The target is a DUF3806 domain-containing protein from Brachyspira: MIMSKYILPENDIIRTANWISNFLIREGYHIDYTLQSLKEIDKFFKEKINKILENDDNSRNFIFAIATYIGEIIKMHFDGKWVISREVDLDDEAIGIDFKNHSIIYPLNITLELIQKQYTLEQYIKENFNTDI

The starting design is an 83-residue minibinder: MNLSPIDREIYEIVQIFKKEFEEAASKVNAMKNNTKSLKYSRLKLKIEVIMGELEELAEITKSKEVAKLIDELYSAADSFLKQ

Backbone model:
């Protein structure tokens, strides 16, 4: 048994979000840390995510990195706070966003559901934060 | 040795990244029998993220000495990931 006991520092989350944002900008997407940029993530998922998933070597890291960007945007715009949680079944440390009403969301789970086409980020933000982007 | 305040800050950041790279690379090497684990993948991602940060610092620094340190660390990290 090894060691998803270690807490990811928030600085590593922020650096990872910056790293994936730069990648997405190079791919031609308008990524600027606004809520509206989540529509660009929806566009990326429609246009290119399947090519990323075909490359098994990097797909898990790409999914995680995209989740950090999505989470950072939600955290910034809805007054959330990054926290580490061990309630997720993955071998990885769970990163969550805690809100003042004591709800927690998990950006990796959100990202996996987007890949499975359960919804778009636009729909998610409207339904969960009552906000049109 | 007379660095501007900005280049002195970049120098200190590069030293932090060097230590973080060396620690991550050592852990990657210790896990050669477990290359499918998520921890292994996340350590390699951390090294790639460091390389991206070094690219940004290289665009900012005006010191040839600091630029050389950035290039050396970037090349070491790149070579490590490509082996």
């Amino acid at each position: 048994m090894i060691m998803s006991k270690y807490i990811l520092p928030e600085n590593d989350i922020i650096r990872t979000a910056n790293w994936i944002s730069n990648f997405l900008i190079r791919e031609g997407y308008h990524i600027d840390y606004t809520l509206q940029s989540l529509k660009e993530i929806d566009k990326f998922f429609k246009e290119k995510i399947n090519k990323i998933l075909e490359n098994d070597d990097n797909s898990r890291n790409f999914i995680f990195a995209i989740a950090t960007y999505i989470g950072e945007i939600i955290k910034m715009h809805f007054d959330g706070k990054w926290v580490i949680s061990r309630e997720v079944d993955l071998d990885d440390e769970a990163i969550g966003i805690d809100f003042k009403n004591h709800s927690i969301i998990y950006p990796l789970n959100i990202t996996l559901e987007l890949i499975q086409k359960q919804y778009t980020l636009e729909q998610y933000i409207k339904e969960n934060f009552n906000t049109d982007i | 040795m007379n660095l501007s305040p900005i280049d002195r800050e970049i120098y200190e950041i590069v030293q932090i990244f060097k230590k973080e790279f060396e620690e991550a690379a050592s852990k990657v090497n210790a896990m050669k029998n477990n290359t499918k684990s998520l921890k292994y993948s996340r350590l390699k991602l951390k090294i790639e993220v460091i390389m991206g940060e070094l690219e940004e610092l290289a665009e900012i620094t005006k010191s040839k000495e600091v630029a050389k340190l950035i290039d050396e660390l970037y090349s070491a990290a790149d070579s490590f990931l490509k082996q």

The site is mostly helical. Binder helix 2 lays L45 and V49 against a patch formed by target R15, W19, N61 and F64. Polar contacts flank it: binder R42 reaches target N61 and D92 at one end, and binder E56 meets target N18 and N22 at the other. From binder helix 1, E20 pairs with target R15. All structures and binding outcomes here are computed predictions, with no experimental measurements behind them. Substitutions are always in the binder, and the starting design is the first running best.

With S37->W/L45->Q, the binder is predicted to fall far short of the running best. Binder S37 is a loop residue that only grazes target R60, whereas L45 rests against target W19, N61 and F64. The variant has no reliable placement on the target. A polar amide may suit that aromatic patch poorly, though the bulky tryptophan could also interfere.

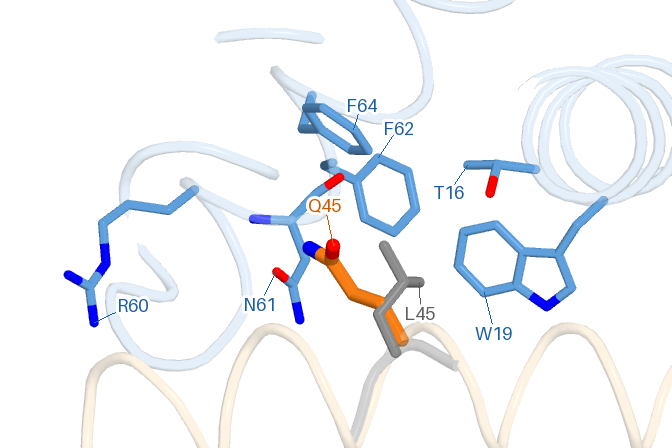
L45->Q overlaid on the earlier pose, with the old side chain gray, the new one orange, and target residues including W19, N61 and F64 blue. Throughout, dashed lines are the polar contacts of just the one model drawn; a bond that most other predictions lack is treated as absent in the text.

The R42->L/L45->Y variant is expected to be much less able to bind the target. Binder R42 hydrogen-bonds to target N61, lies against target F64 and forms a salt bridge with target D92. Leucine can make neither polar interaction, and tyrosine needs more room than L45 does. No dependable complex emerges, so either substitution could be responsible.

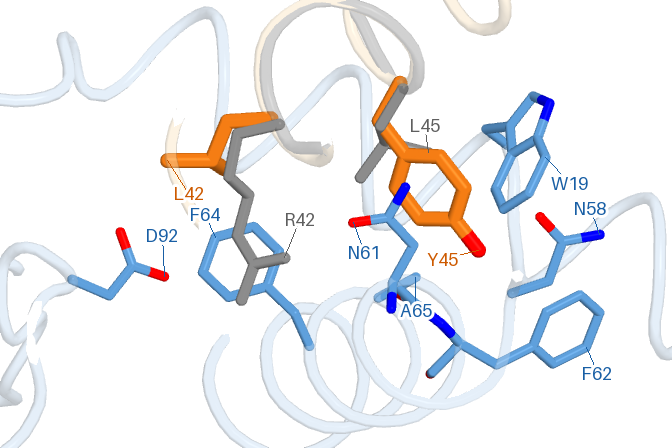
R42->L/L45->Y overlaid on the earlier pose, near target W19, N61, F64 and D92.

E20->K/L38->F/L45->V versus the running best: predicted to be far weaker. The binding mode becomes uncertain, but the old contacts suggest reasons. Lysine puts a positive charge where binder E20 pairs with target R15, phenylalanine enlarges the side chain resting on target R60, and valine, though hydrophobic, has less reach toward target W19 and F64.

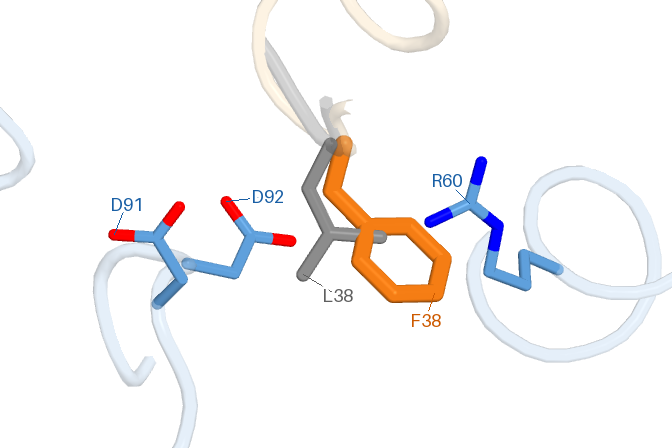
L38->F overlaid on the earlier pose, near target R60, D91 and D92.

Swapped into the running best, T35->P/E48->N/E56->D severely impairs predicted binding. Binder T35 has no stable partner and E48 only brushes target W19, while binder E56 hydrogen-bonds to target N18 and N22. Aspartate keeps the charge but may be too short for those bonds. Proline could also reshape the loop, and the variant offers no trustworthy pose to inspect.

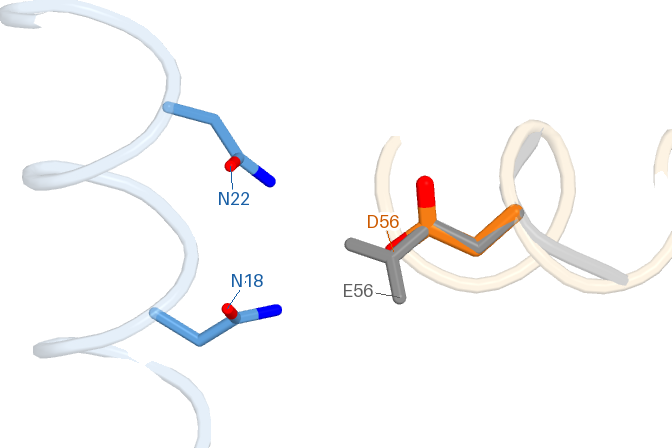
E56->D overlaid on the earlier pose, near target N18 and N22.

Predicted affinity after K39->Q/L45->N: greatly reduced. Binder K39 makes no lasting contact in the starting design, so suspicion falls mainly on position 45. Asparagine is close to leucine in size but polar, and probably a poor partner for the rings of target W19 and F64. Where the variant would sit is unresolved.

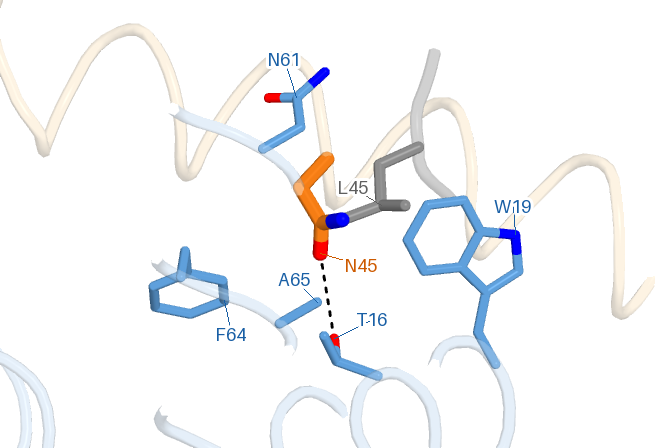
L45->N with target T16, W19, N61, F64 and A65.

Assessed with L38->V/R42->P/L45->R, the modelled binder badly underperforms the running best and finds no convincing pose. Valine shortens the side chain that meets target R60. Proline removes the group that bonds to target N61 and D92 and may distort helix 2, while arginine brings a charge to the spot where leucine covers target W19 and F64.

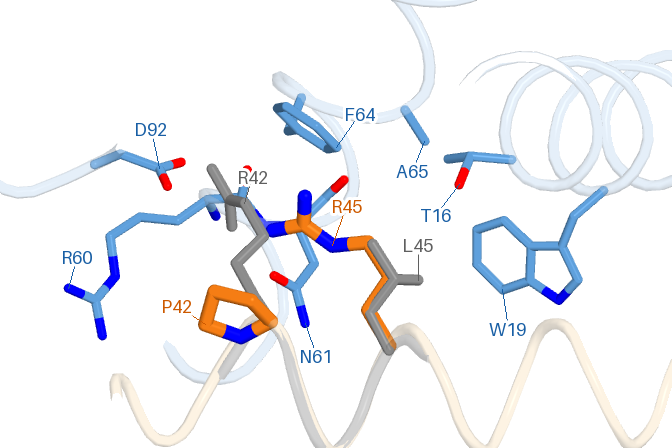
R42->P/L45->R overlaid on the earlier pose, near target W19, N61, F64 and D92.

The E20->L/S37->A/L45->R variant is predicted to leave the binder far less able to engage the target. Binder R42 is retained this time, yet the complex is again ill defined. Position 37 has little contact to lose, so the likelier causes are the missing salt bridge to target R15 and a long, charged side chain at the aromatic patch.

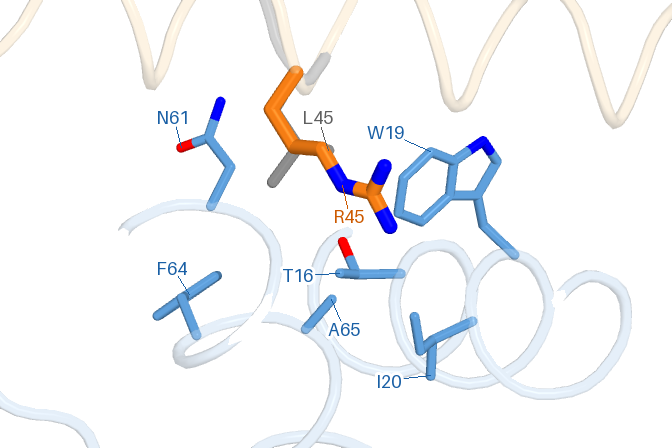
L45->R overlaid on the earlier pose, near target W19, I20, N61 and F64.

K39->V/L45->H/E56->S against the running best: much weaker in the prediction, with no settled placement. Histidine is flatter and more polar than the leucine that fits against target W19 and F64. Serine can hydrogen-bond, but probably cannot span the distance to target N18 and N22. Valine displaces no stable contact, though it is a poor helix former.

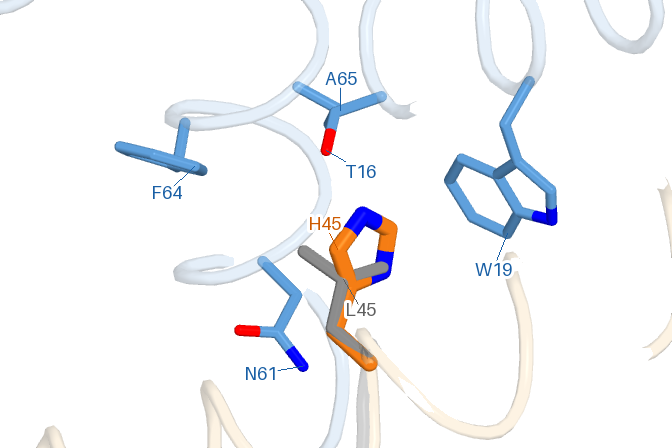
L45->H overlaid on the earlier pose, near target W19, N61 and F64.

Introduced into the running best, E20->S/S41->L/E56->H sharply weakens computed binding. Even with binder L45 intact, no reliable pose results. The variant gives up the glutamates facing target R15, N18 and N22, which suggests that the polar flanks matter too. Binder S41 bonds to target N61 through its backbone, as leucine also could, but the larger side chain may crowd that approach.

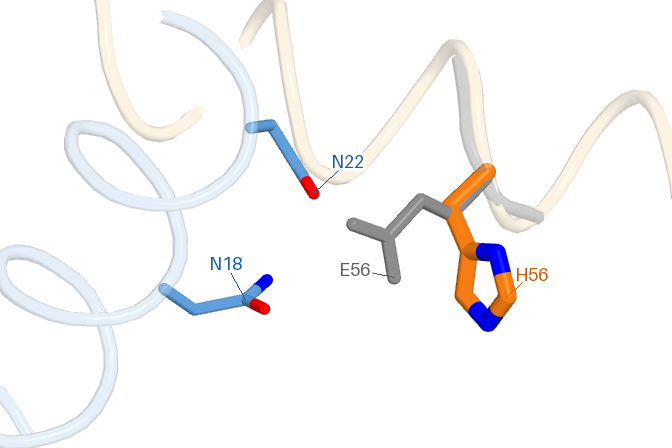
E56->H overlaid on the earlier pose, near target N18 and N22.

Predicted affinity after A24->L/L38->K/D71->S: greatly improved. Binder position 38 trades its contact with target R60 for packing and a salt bridge with target D92. Elsewhere, binder I13 gains contact with target I2, and binder E53 lies against target R15 and pairs with its charge. Positions 24 and 71 have no stable target contact before or after, but might influence how the helices sit, so the lysine cannot take sole credit. All three substitutions carry forward in the new running best.

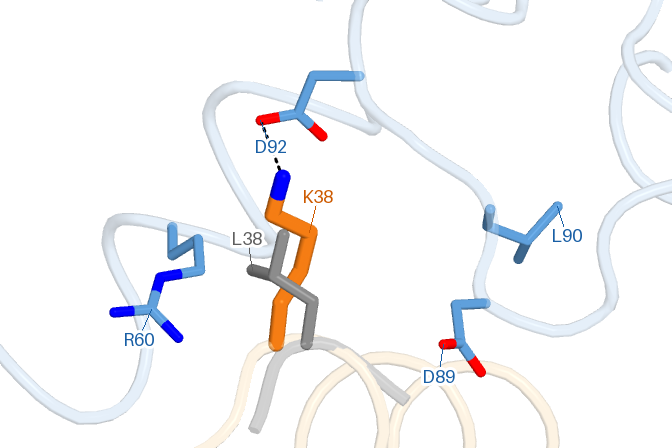
L38->K with the old binder overlaid on the new pose, near target R60, D89, L90 and D92.

With I13->E/T35->P/E56->F, the binder is predicted to perform far below the running best. In that design, binder I13 nestles against target I2, M3 and Y6, while binder E56 pairs with target K5 and hydrogen-bonds to target Y6, N18 and N22. The variant puts a charge on the hydrophobic surface and a nonpolar ring among the polar partners. Either mismatch could explain why it cannot be placed reliably.

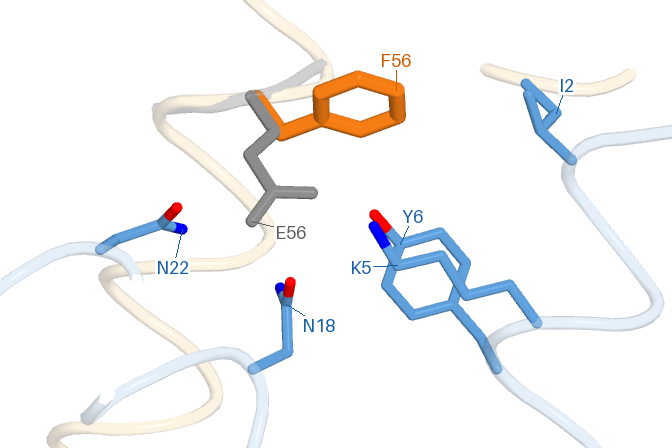
E56->F overlaid on the earlier pose, near target K5, Y6, N18 and N22.

The K36->G/K46->E variant is expected to bind the target much less well, and its position is uncertain. Binder K46 forms a salt bridge with target D12, so glutamate would likely turn attraction into repulsion. Binder K36 holds target R60 through a backbone hydrogen bond. Glycine could keep that bond, but may loosen the loop that presents it.

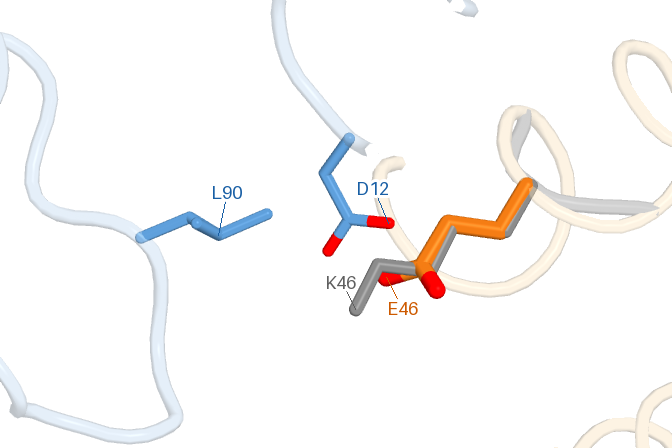
K46->E overlaid on the earlier pose, near target D12 and L90.

L45->D/E56->N versus the running best: computed to be far weaker, with no credible bound arrangement. Aspartate would have to shed water to take leucine's place against target W19 and F64, which is costly for a charged group. Asparagine at binder position 56 cannot form the salt bridge to target K5 and has less reach toward target Y6, N18 and N22.

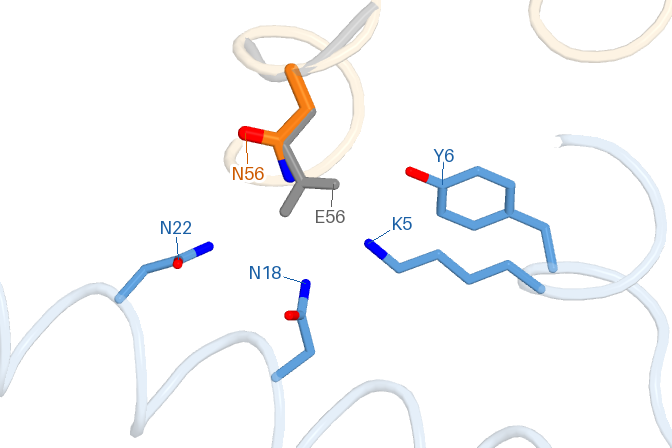
E56->N overlaid on the earlier pose, near target K5, Y6, N18 and N22.

Swapped into the running best, I16->R/E48->P greatly impairs modelled binding. Binder E48 lies against target W19 and makes a backbone hydrogen bond to it, and a proline here probably disturbs helix 2 between binder L45 and V49. Binder I16 only skims target M3 and I7, but arginine would bring a charge close to those nonpolar residues. The variant's own contacts cannot be established.

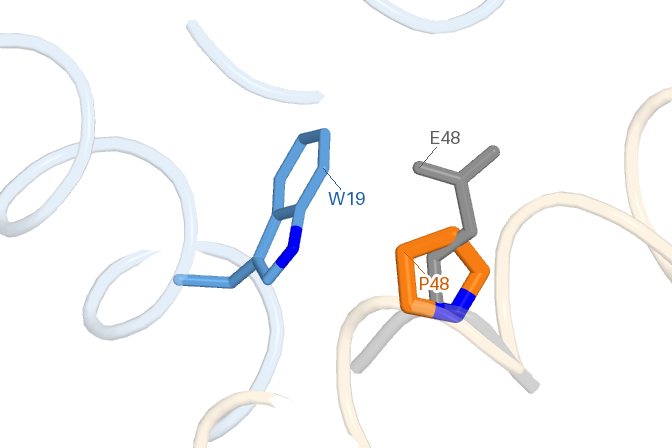
E48->P overlaid on the earlier pose, beside target W19.

Expected affinity after K46->Q/V49->I/E56->Q: much reduced. These substitutions are chemically mild, yet they leave no dependable pose. The glutamines remove the charges that pair with target D12 and K5, and isoleucine adds bulk where binder V49 fits against target R15 and W19. Lost charge pairing, crowding or both may be at work.

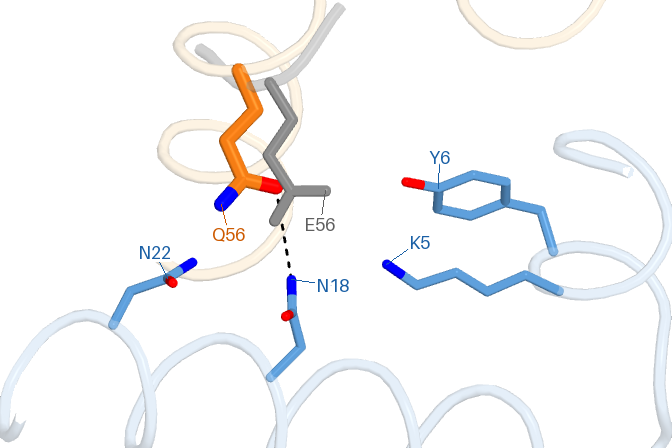
E56->Q with target K5, Y6, N18 and N22.

Assessed with F17->L/K38->L/K39->R, the binder is predicted to outperform the running best. Binder L17 keeps the contact that phenylalanine makes with target Y6. Position 38, back to leucine, leaves target D92 and returns to target R60. Binder K39 has packing and a salt bridge with target D89, whereas R39 merely grazes target V88. Binder E56 also loses its bonds to target K5 and Y6. These contact changes, mostly losses, do not explain the gain. The variant becomes the running best.

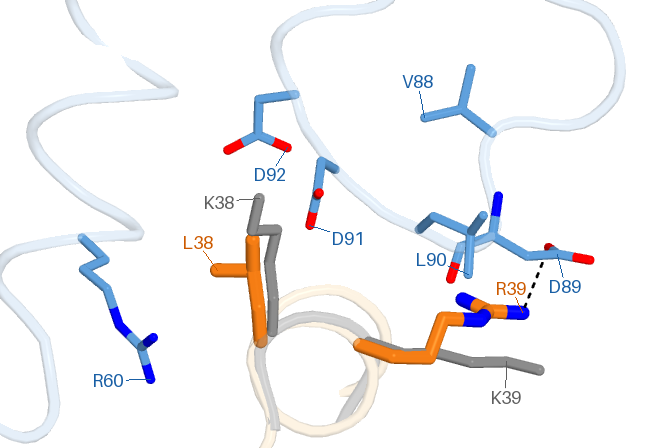
K38->L/K39->R with target R60, V88, D89 and D92.

The I13->V/L57->F variant is expected to leave the binder better able to bind the target. Binder L57 scarcely reaches target I2, but F57 sits against both target I2 and Y6. The smaller binder V13 gives up target I2 while keeping target M3 and Y6, and binder E9 gains contact with target M1. The larger and smaller side chains may together fit the target's N-terminal surface more closely. Neither is tested alone, and both pass into the running best.

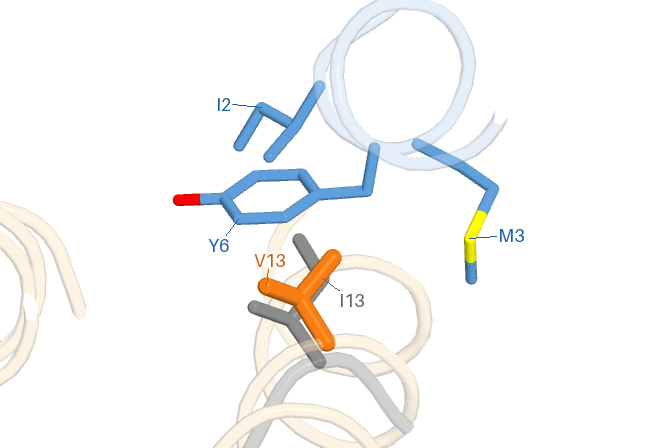
I13->V with target I2, M3 and Y6.

V13->E/V28->L against the running best: predicted to be weaker. Binder E13 holds no stable contact where valine meets target M3 and Y6. Binder I6 and E9 also lose their packing against target I2, and binder E9 loses its hydrogen bond to the backbone of target M3. Position 28 has no lasting target contact with either side chain. The likeliest reading is that glutamate unsettles this hydrophobic edge, consistent with the earlier I13->E variant.

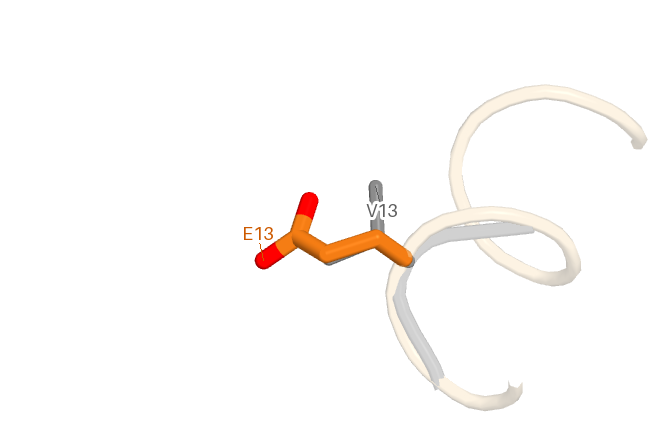
V13->E with the old binder overlaid on the new pose and no target residue close enough to draw.

Introduced into the running best, E20->D/E48->G strongly impairs predicted binding. Binder D20 keeps the salt bridge to target R15 and no longer has glutamate's close approach to the like-charged target D12, so its contacts show no obvious penalty. Binder G48 hardly meets target W19, which E48 lies against. That lost packing and glycine's tendency to destabilize helices are the more plausible causes, though neither is isolated.

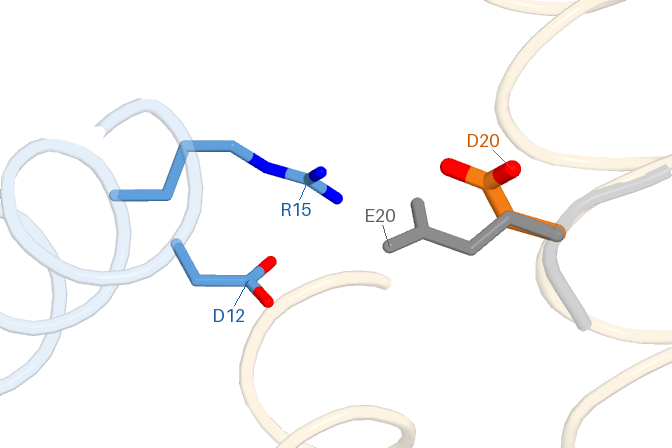
E20->D with target D12 and R15.

The best design overall is the one reached with I13->V/L57->F. It differs from the start by I13->V/F17->L/A24->L/K39->R/L57->F/D71->S, has a confidently modelled interface, and is predicted to bind far better than the starting design.

Its sequence is: MNLSPIDREIYEVVQILKKEFEELASKVNAMKNNTKSLRYSRLKLKIEVIMGELEEFAEITKSKEVAKLISELYSAADSFLKQ

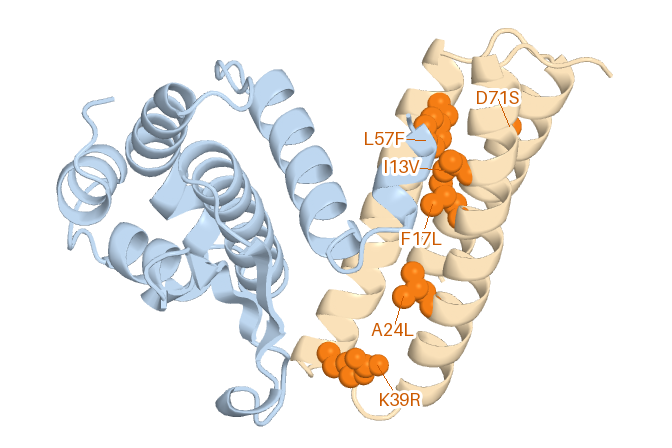
The whole final complex, with the target pale blue, the binder pale orange, and side chains that differ from the start shown as orange spheres.

The predictions favor an unbroken binder helix across target W19, with leucine at 45, valine at 49 and a side chain at 48 long enough to lie on the tryptophan, as glutamate does. Every variant replacing L45 fares far worse, whether the replacement is polar, charged, aromatic or smaller, although each also carries other substitutions.

Around that center, the favored side chains are long and charged. Binder E20 and E53 pair with target R15, binder K46 with target D12, and binder R42 with target D92, while binder E56 hydrogen-bonds to target N18 and N22. Even the variants containing aspartate or glutamine at 56 do poorly. The backbone at binder K36 and S41 adds bonds to target R60 and N61, respectively. Position 38 accommodates leucine against target R60 or lysine against target D92, and more salt bridges do not always mean better predicted binding.

At target I2, M3 and Y6, the predictions favor hydrophobic cover from binder I6, V13, I16, L17 and F57, with binder E9 bonding to the target backbone. They argue against glutamate at 13, against removing or reversing the charges at 20, 42, 46 and 56, and against proline or glycine in the part of helix 2 that crosses the site.